# Tuning a nanobody against a putative pre-16S rRNA nuclease

A strand tyrosine, with a proline beside it and greasy helical surfaces nearby, marked the binding site on this target, a putative pre-16S rRNA nuclease from Mycoplasmatota. The binder was a 113-residue nanobody. Structures and binding effects alike were predicted from modeled interfaces, not measured.

Target sequence: MGKYNRILALDLGIKTCGFAISDQNWKISYPLEQFNFNRYDFASVISRIAFWMKEYPISILVLGYPLTLAGKISPRTKMVEYFADLVKKNYEIKVVFQDERLTTKQAQTFLLDLGISFKKRQKVIDKLAAQIILERFLNTKKG

Starting nanobody: DVQLQASGGGSVQAGGSLRLSCVASQNNVFRFFAGWYRQVPGSQRERVALIGNDFTEYAGSVEGRFTISRDNAKNSIYLQMNNLKPEDSAVYYCRAVFLGSYWGQGTQVTVSS

In silico complex, binder last:
């Protein structure tokens, strides 16, 4: 039995969202789901968070924070900030931003090294990027 | 920690069958990609089978004879090996294939002529 409630991490896009989840000891992250939704239908993503909160005890939600490569706020960054406010309005859960620069590239490189075709990669890349976001957050807790 | 426990190896005559099992100590370990690999002494470990979200892949030498499967409720993957040949003799390893991937301890398969 683990010490902690789990951490759920999201890589939120306009029409897809990657989910990843921690173990009960906050040591390991797993890719969980790539969820598709109608463009900008963030209410569907809010509902999907509730689904996972029923499956696992979750105390922290980590959102990838999509700064530009130069580290600047963008429309994507503002979208995630708006989504964080929606989560806080619907749930009493701690919401934390995590720098996600280059996470999709890292996920793509991993899948290419496995020899996974482009079509198959597109079905899983966001949940793997969410795992990378969660790994980064977990590493900050080890220090 | 994540532990993967492989079992089901053994000795069998050529043409026989074996079923390998691998159980994970935690949920979600096999939710992404999972695979079976094999190694004979002095050779590199080779991928035998891979299972993803909605596909499976096999090494050409085992295609049509081996079947990988997954049971997420039991945190397990399996390798059904039919029509076994002496060339299939090896230590077989299961693997959870994602960032921070994990390997099971090997299970020996020996196929006699």
């Amino acid at each position: 039995m683990g010490k902690y409630n789990r951490i759920l991490a999201l890589d939120l896009g306009i029409k897809t969202c990657g989910f990843a989840i921690s173990d009960q000891n906050w040591k390991i992250s797993y890719p969980l789901e790539q969820f598709n939704f109608n463009r900008y239908d963030f209410a569907s993503v809010i509902s999907r968070i509730a689904f996972w909160m029923k499956e696992y005890p979750i105390s922290i939600l980590v959102l990838g924070y999509p700064l530009t490569l130069a580290g600047k706020i963008s429309p994507r960054t503002k979208m995630v900030e708006y989504f964080a406010d929606l989560v806080k309005k619907n749930y009493e859960i701690k919401v934390v931003f995590q720098d996600e620069r280059l996470t999709t590239k890292q996920a793509q490189t991993f899948l290419l090294d496995l020899g996974i075709s482009f079509k198959k990669r597109q079905k899983v890349i966001d949940k793997l990027a969410a795992q990378i976001i969660l790994e980064r957050f977990l590493n900050t807790k080890k220090g | 920690d994540v532990q993967l426990q492989a079992s089901g190896g053994g000795s069998v005559q050529a043409g026989g069958s074996l079923r390998l099992s691998c159980v994970a100590s935690q949920n979600n370990v096999f939710r992404f990609f999972a695979g079976w690999y094999r190694q004979v002494p002095g050779s590199q470990r080779e991928r035998v089978a891979l299972i993803g979200n909605d596909f499976t892949e096999y090494a050409g030498s085992v295609e049509g004879r081996f079947t990988i499967s997954r049971d997420n409720a039991k945190n397990s993957i399996y390798l059904q090996m039919n029509n076994l040949k002496p060339e299939d003799s090896a230590v077989y390893y299961c693997r959870a294939v994602f960032l921070g991937s994990y390997w099971g301890q090997g299970t020996q398969v020996t196929v006699s002529s």

Numbering runs sequentially along each chain rather than by an antibody scheme. At the start, the nanobody's CDR1 loop lay across target Y30 and P31 and reached helical residues including V124 and L128. CDR2 formed salt bridges with target K120 and K123, while CDR3 met target F110, Q131 and I132. Each variant was built on the best design so far, called the working design, and compared with it.

## V97→I

Binder V97, in CDR3, rested against target L114. With isoleucine there, predicted binding went up. I97 kept L114 and also reached target F110, so the extra carbon probably filled spare room between two hydrophobic side chains. The change was carried forward.

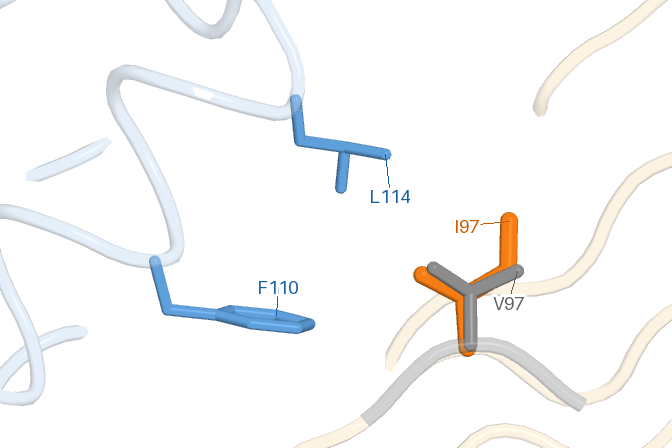
V97→I beside target F110 and L114, with the old side chain gray, the new one orange and target residues blue. These views use one predicted model apiece and draw its polar contacts as dashes; the text counts only contacts that most of the models share.

## N27→Q and F98→V

Binder N27, in CDR1, grazed target R6 and Y30, while F98, in CDR3, lay against Y30, P31 and Q131. The modeled complex suggested that the pair loosened binding. Q27 gained a backbone hydrogen bond with Y30, but V98 only brushed target P31, F110 and Q131. Losing the broad ring was a plausible cause, though the changes were not separated. Both were dropped.

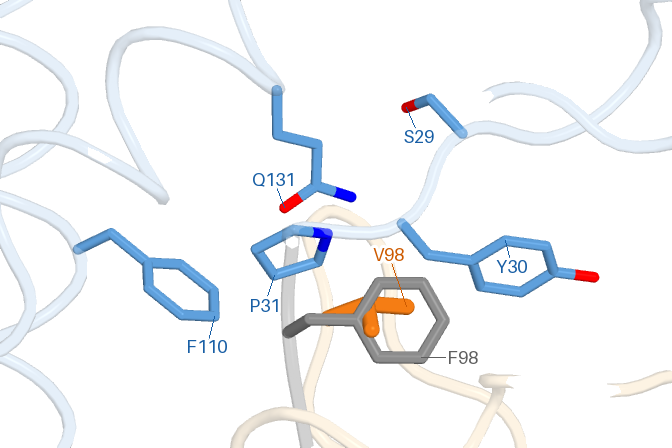
F98→V with target Y30, P31, F110 and Q131.

## L99→F

Binder L99, in CDR3, sat among target F110, L128 and I132. This variant's predicted affinity decreased sharply, and no reliable complex emerged. A rigid ring may have been too bulky for a space that held leucine. L99 stayed.

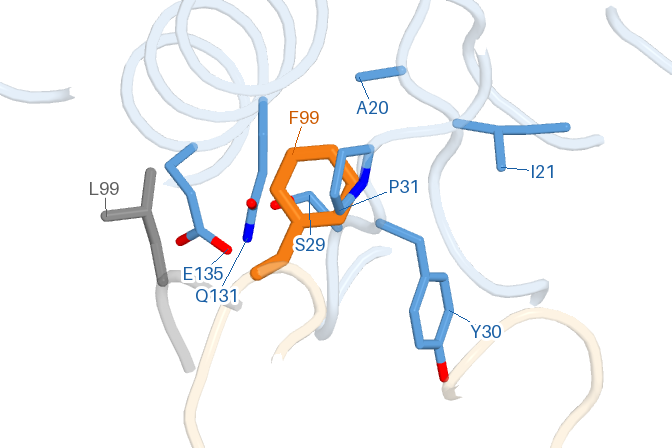
L99→F laid onto the earlier design's pose, near target I21, P31 and Q131.

## F98→Y

The ring of binder F98 covered target Y30, P31 and Q131. When it gained a hydroxyl, predicted binding suffered. The nanobody adopted a different pose, with Y98 touching and hydrogen-bonding to target E135. The new polar contact apparently did not repay the loss of the original arrangement, and F98 was retained.

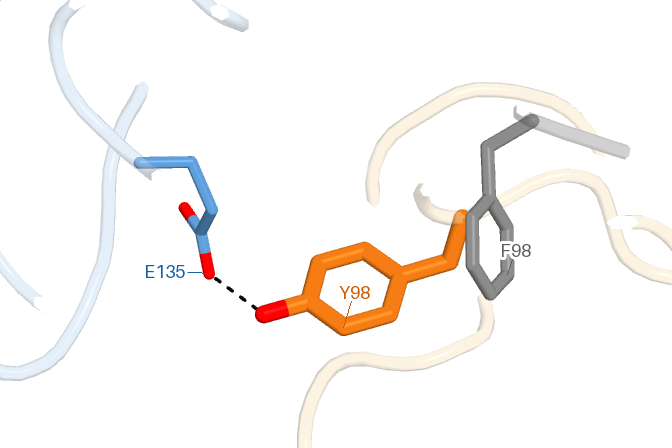
F98→Y near target E135, with the old binder laid onto the new pose.

## F32→R and L99→Y

Binder F32, in CDR1, nestled among target P31, L111, V124, K127 and L128, and L99 touched F110, L128 and I132. Predicted binding went far down, leaving no trustworthy pose. Arginine brought charge to a largely greasy hollow beside a lysine, and tyrosine put a ring at 99 again. Either could have been responsible, and neither was kept.

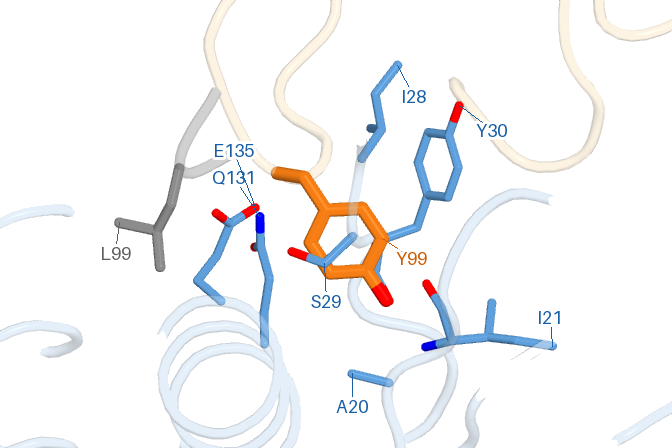
L99→Y laid onto the earlier design's pose, near target I21, Y30, Q131 and E135.

## L99→I

This change moved the branch point of binder L99, the neighbor of target F110, L128 and I132. The model suggested much tighter binding. I99 held those contacts and regained a backbone hydrogen bond to target Q131 that the starting design had made, although binder N53 lost its hydrogen bond to K127. Because the two side chains are isomers, shape was the likely explanation: branching nearer the backbone may have seated the loop better. I99 joined the working design.

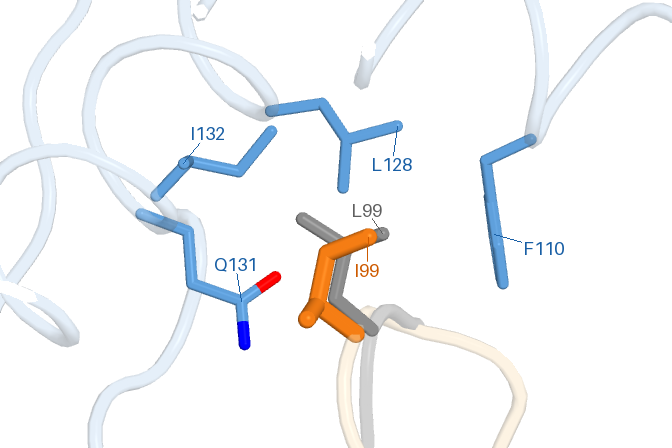
L99→I among target F110, L128, Q131 and I132.

## F32→I

Binder F32 bridged target P31 and the helical residues L111, V124, K127 and L128. With isoleucine, predicted affinity decreased steeply. I32 no longer reached L111 or L128, and binder I99 also lost L128. Hydrophobicity alone seemed insufficient here; the ring probably both filled the hollow and helped position CDR3. The variant was discarded.

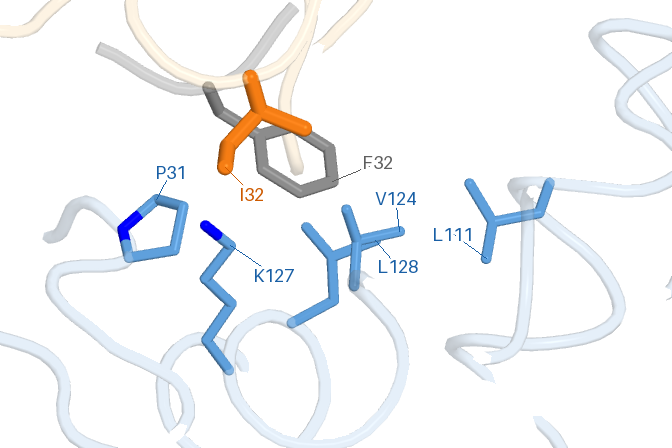
F32→I among target P31, L111, V124, K127 and L128.

## F55→Y and F98→Y

Binder F55, in CDR2, leaned on target K120, and F98 on Y30, P31 and Q131. With both rings hydroxylated, predicted binding suffered badly and the model could not place the nanobody with confidence. Y98 had already been unfavorable alone, but the role of Y55 remained unresolved. Both phenylalanines stayed.

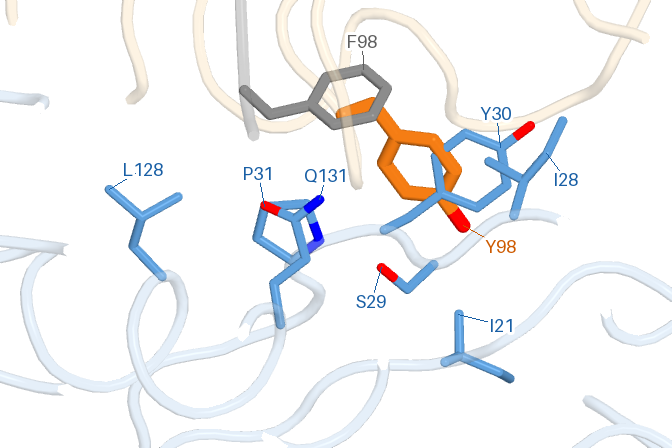
F98→Y laid onto the earlier design's pose, near target Y30, P31, L128 and Q131.

## Q26→W and R95→V

Binder Q26, in CDR1, touched and hydrogen-bonded to target Y30, whereas R95, in CDR3, only skimmed L114. Predicted binding went down. W26 lay against target D23 and I28 instead, and V95 made no lasting contact. Binder F33 gained L114, but R31 lost target L32, F32 lost L111 and N53 lost V124. Giving up the Y30 hydrogen bond may have contributed. The pair was set aside.

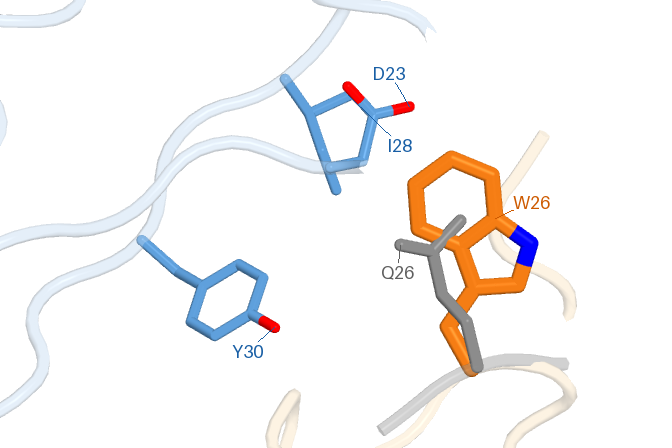
Q26→W near target D23, I28 and Y30.

## F32→S

Here a small polar residue replaced binder F32, which touched target P31, L111, V124, K127 and L128. The modeled complex pointed to far looser binding. S32 made only glancing contact with P31, K127 and L128. Binder N53 recovered its hydrogen bond to K127, but F33 lost target I116 and I99 lost L128. As with isoleucine, underfilling the hollow appeared to unsettle neighboring contacts. F32 remained.

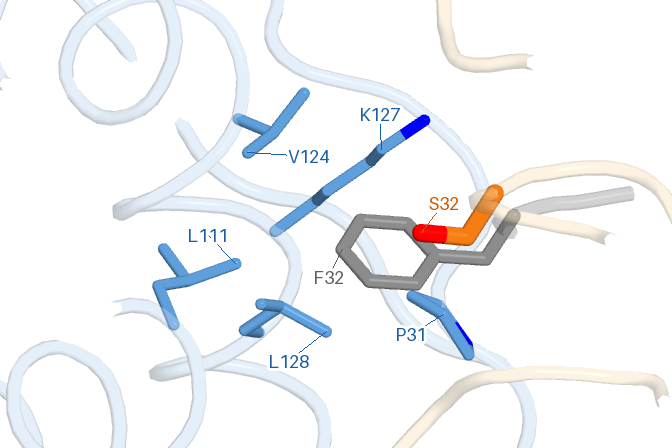
F32→S among target P31, L111, V124, K127 and L128.

## Q26→M

This variant changed only binder Q26, the hydrogen-bond partner of target Y30. Predicted affinity decreased. Like tryptophan, methionine settled against target D23 and I28, while binder V29 lost Y30 and R31 lost L32. The glutamine amide probably helped hold CDR1 along the strand in a way neither hydrophobic replacement could. Q26 was kept.

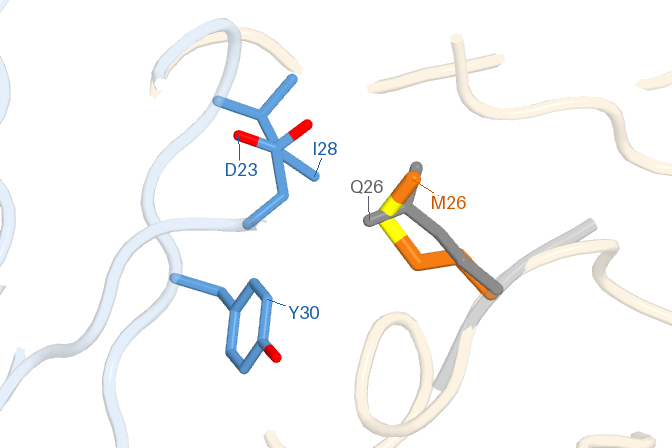
Q26→M near target D23, I28 and Y30.

## F98→R and S101→A

Both positions lay in CDR3, where F98 contacted target Y30, P31 and Q131 and S101 lightly touched F110. Predicted binding suffered. R98 formed a salt bridge with target E135 and a hydrogen bond to the S29 backbone, while A101 had no consistent partner. Polar contacts again seemed a poor trade for the phenyl ring, although A101 may have shared the blame. Neither change went forward.

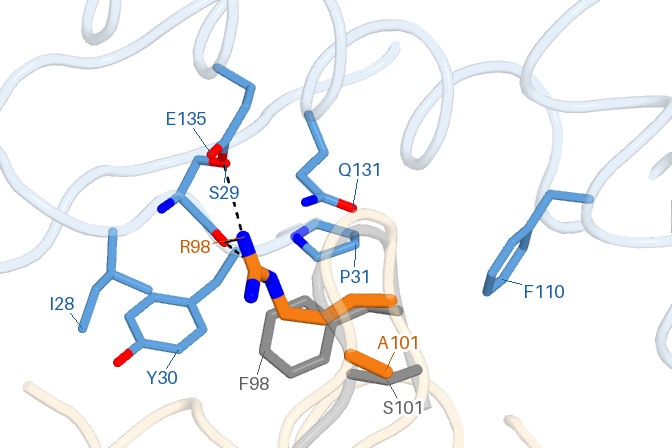
F98→R and S101→A near target S29, Y30, P31, F110 and E135.

## F33→Y and I99→F

Binder F33, in CDR1, met target L111, I116 and V124. I99 touched F110, L128 and I132 and made its backbone hydrogen bond to Q131. Predicted binding dropped heavily, with no dependable pose. Phenylalanine at 99 had done the same alone, so little could be learned about Y33. The working design stood.

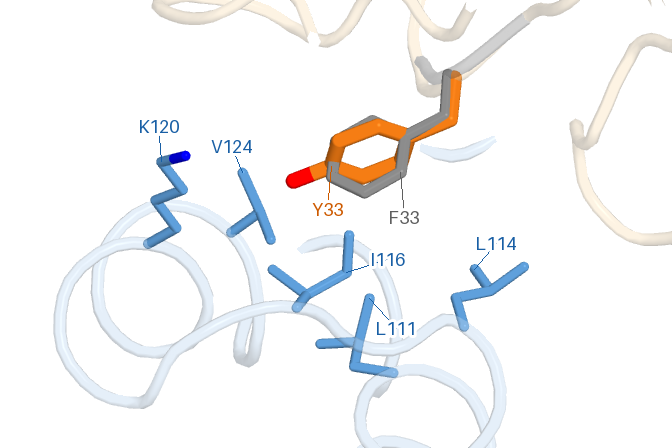
F33→Y laid onto the earlier design's pose, near target L111, L114, I116 and V124.

## R31→H and Y102→K

Binder R31, in CDR1, touched target L32 and hydrogen-bonded to its backbone, while Y102, in CDR3, grazed I28. The model suggested that these changes tightened binding. H31 had no stable target contact, but K102 rested against I28, presumably through its hydrocarbon stem. Binder N27 and N28 both gained hydrogen bonds to target R6, though F32 lost L111. A small resettling of CDR1 might explain the gain, but neither change could be credited alone. Both entered the working design.

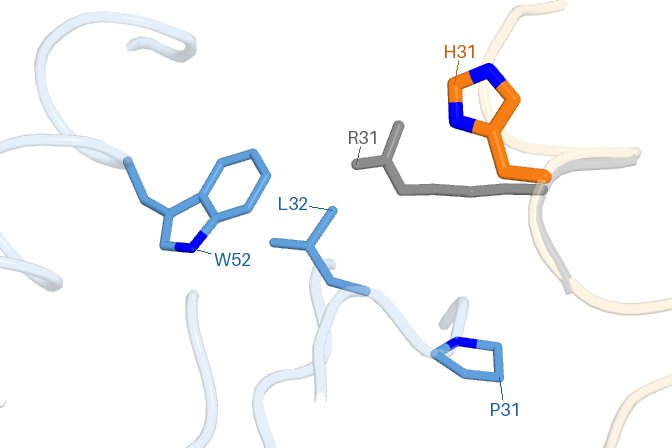
R31→H near target P31, L32 and W52.

## N28→D

Binder N28, in CDR1, hydrogen-bonded to target R6 and Y56 and lay against Y30. With aspartate, predicted affinity decreased. D28 formed a salt bridge with R6 and kept Y30 and Y56, but binder N27 lost its own hydrogen bond to R6. That loss, plus the cost of stripping water from a charge, may have outweighed the ion pair. N28 stayed.

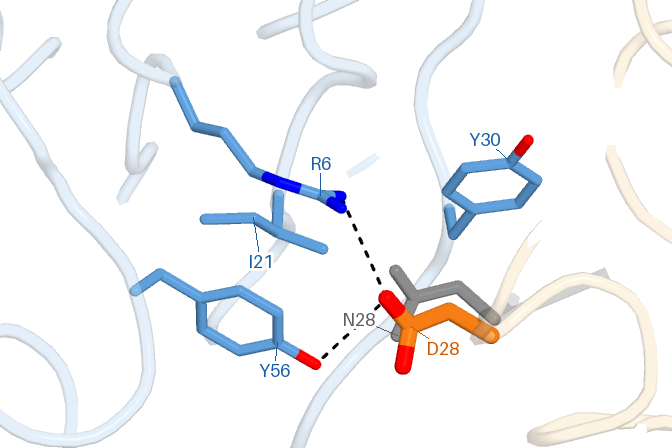
N28→D with target R6, Y30 and Y56.

## F32→W and F98→L

Binder F32 now touched target P31, V124, K127 and L128, and F98 touched I28, Y30, P31 and Q131. Predicted binding suffered severely, and no convincing complex was found. Tryptophan may have overfilled one space while leucine underfilled the other, but their effects could not be separated. Both were rejected.

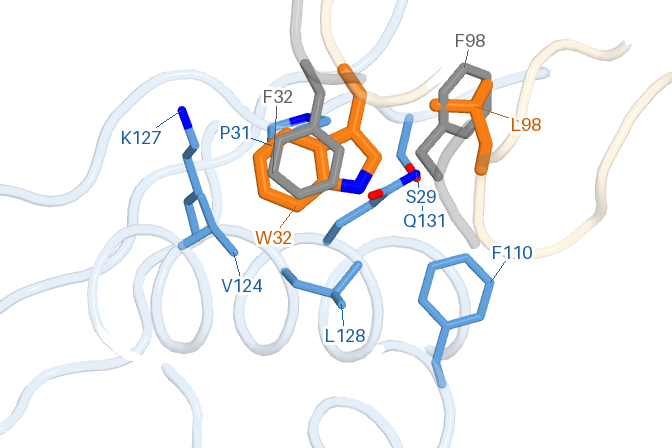
F32→W and F98→L near target P31, V124, K127, L128 and Q131.

## F33→L and F55→L

Binder F33 rested on target I116 and V124, and F55 on K120. Predicted binding went far down. L55 still met K120, but L33 scarcely reached its partners. Binder framework R47 shifted its hydrogen bond from the target's L114 backbone to that of G115, Y37 bonded to the L114 backbone, and E57 pressed against K120. Meanwhile, binder N27 lost R6 and N53 lost V124. Poorer filling at 33 was a plausible, though unisolated, cause. Neither change was kept.

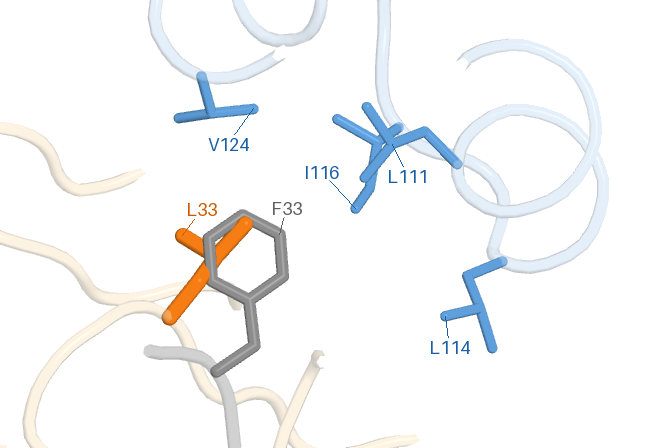
F33→L near target L111, L114, I116 and V124.

## What the target wants from a binder

The best design carried R31→H, V97→I, L99→I and Y102→K. Its modeled interface was confident, and it was predicted to bind far better than the starting nanobody.

Final nanobody: DVQLQASGGGSVQAGGSLRLSCVASQNNVFHFFAGWYRQVPGSQRERVALIGNDFTEYAGSVEGRFTISRDNAKNSIYLQMNNLKPEDSAVYYCRAIFIGSKWGQGTQVTVSS

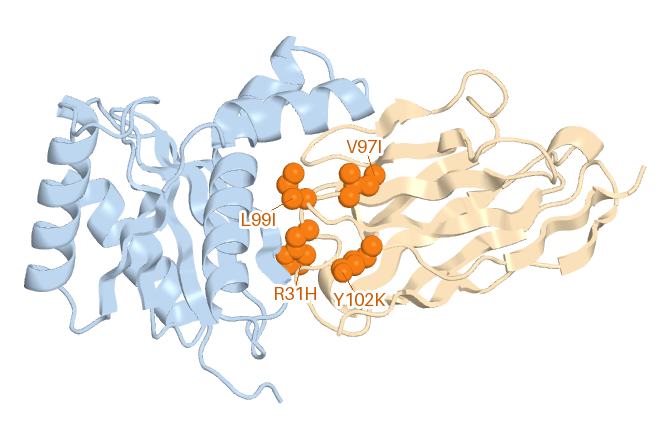
The whole final complex, with the target pale blue, the binder pale orange and side chains that differ from the start as orange spheres.

The predictions favored a closely fitted hydrophobic core. Binder position 32 did best with phenylalanine between target P31, V124 and L128, and position 98 with phenylalanine over Y30 and P31. Isoleucine was preferred at 97, against target F110 and L114, and especially at 99, against F110, L128 and I132. Phenylalanines at 33 and 55 were also retained, though their replacements were tested only in pairs.

Around that core, the predictions favored neutral amides: binder Q26 for target Y30, and N28 for R6 and Y56. H31 and K102 were supported only as a pair. The salt bridges from binder D54 and E57 to target K123 and K120 persisted but were never tested.

The models argued against rings at 99, smaller side chains at 32, hydrophobic replacements at 26, and trading snug contacts at 98 for polar ones. On this surface, a new hydrogen bond or salt bridge did not by itself mean stronger predicted binding.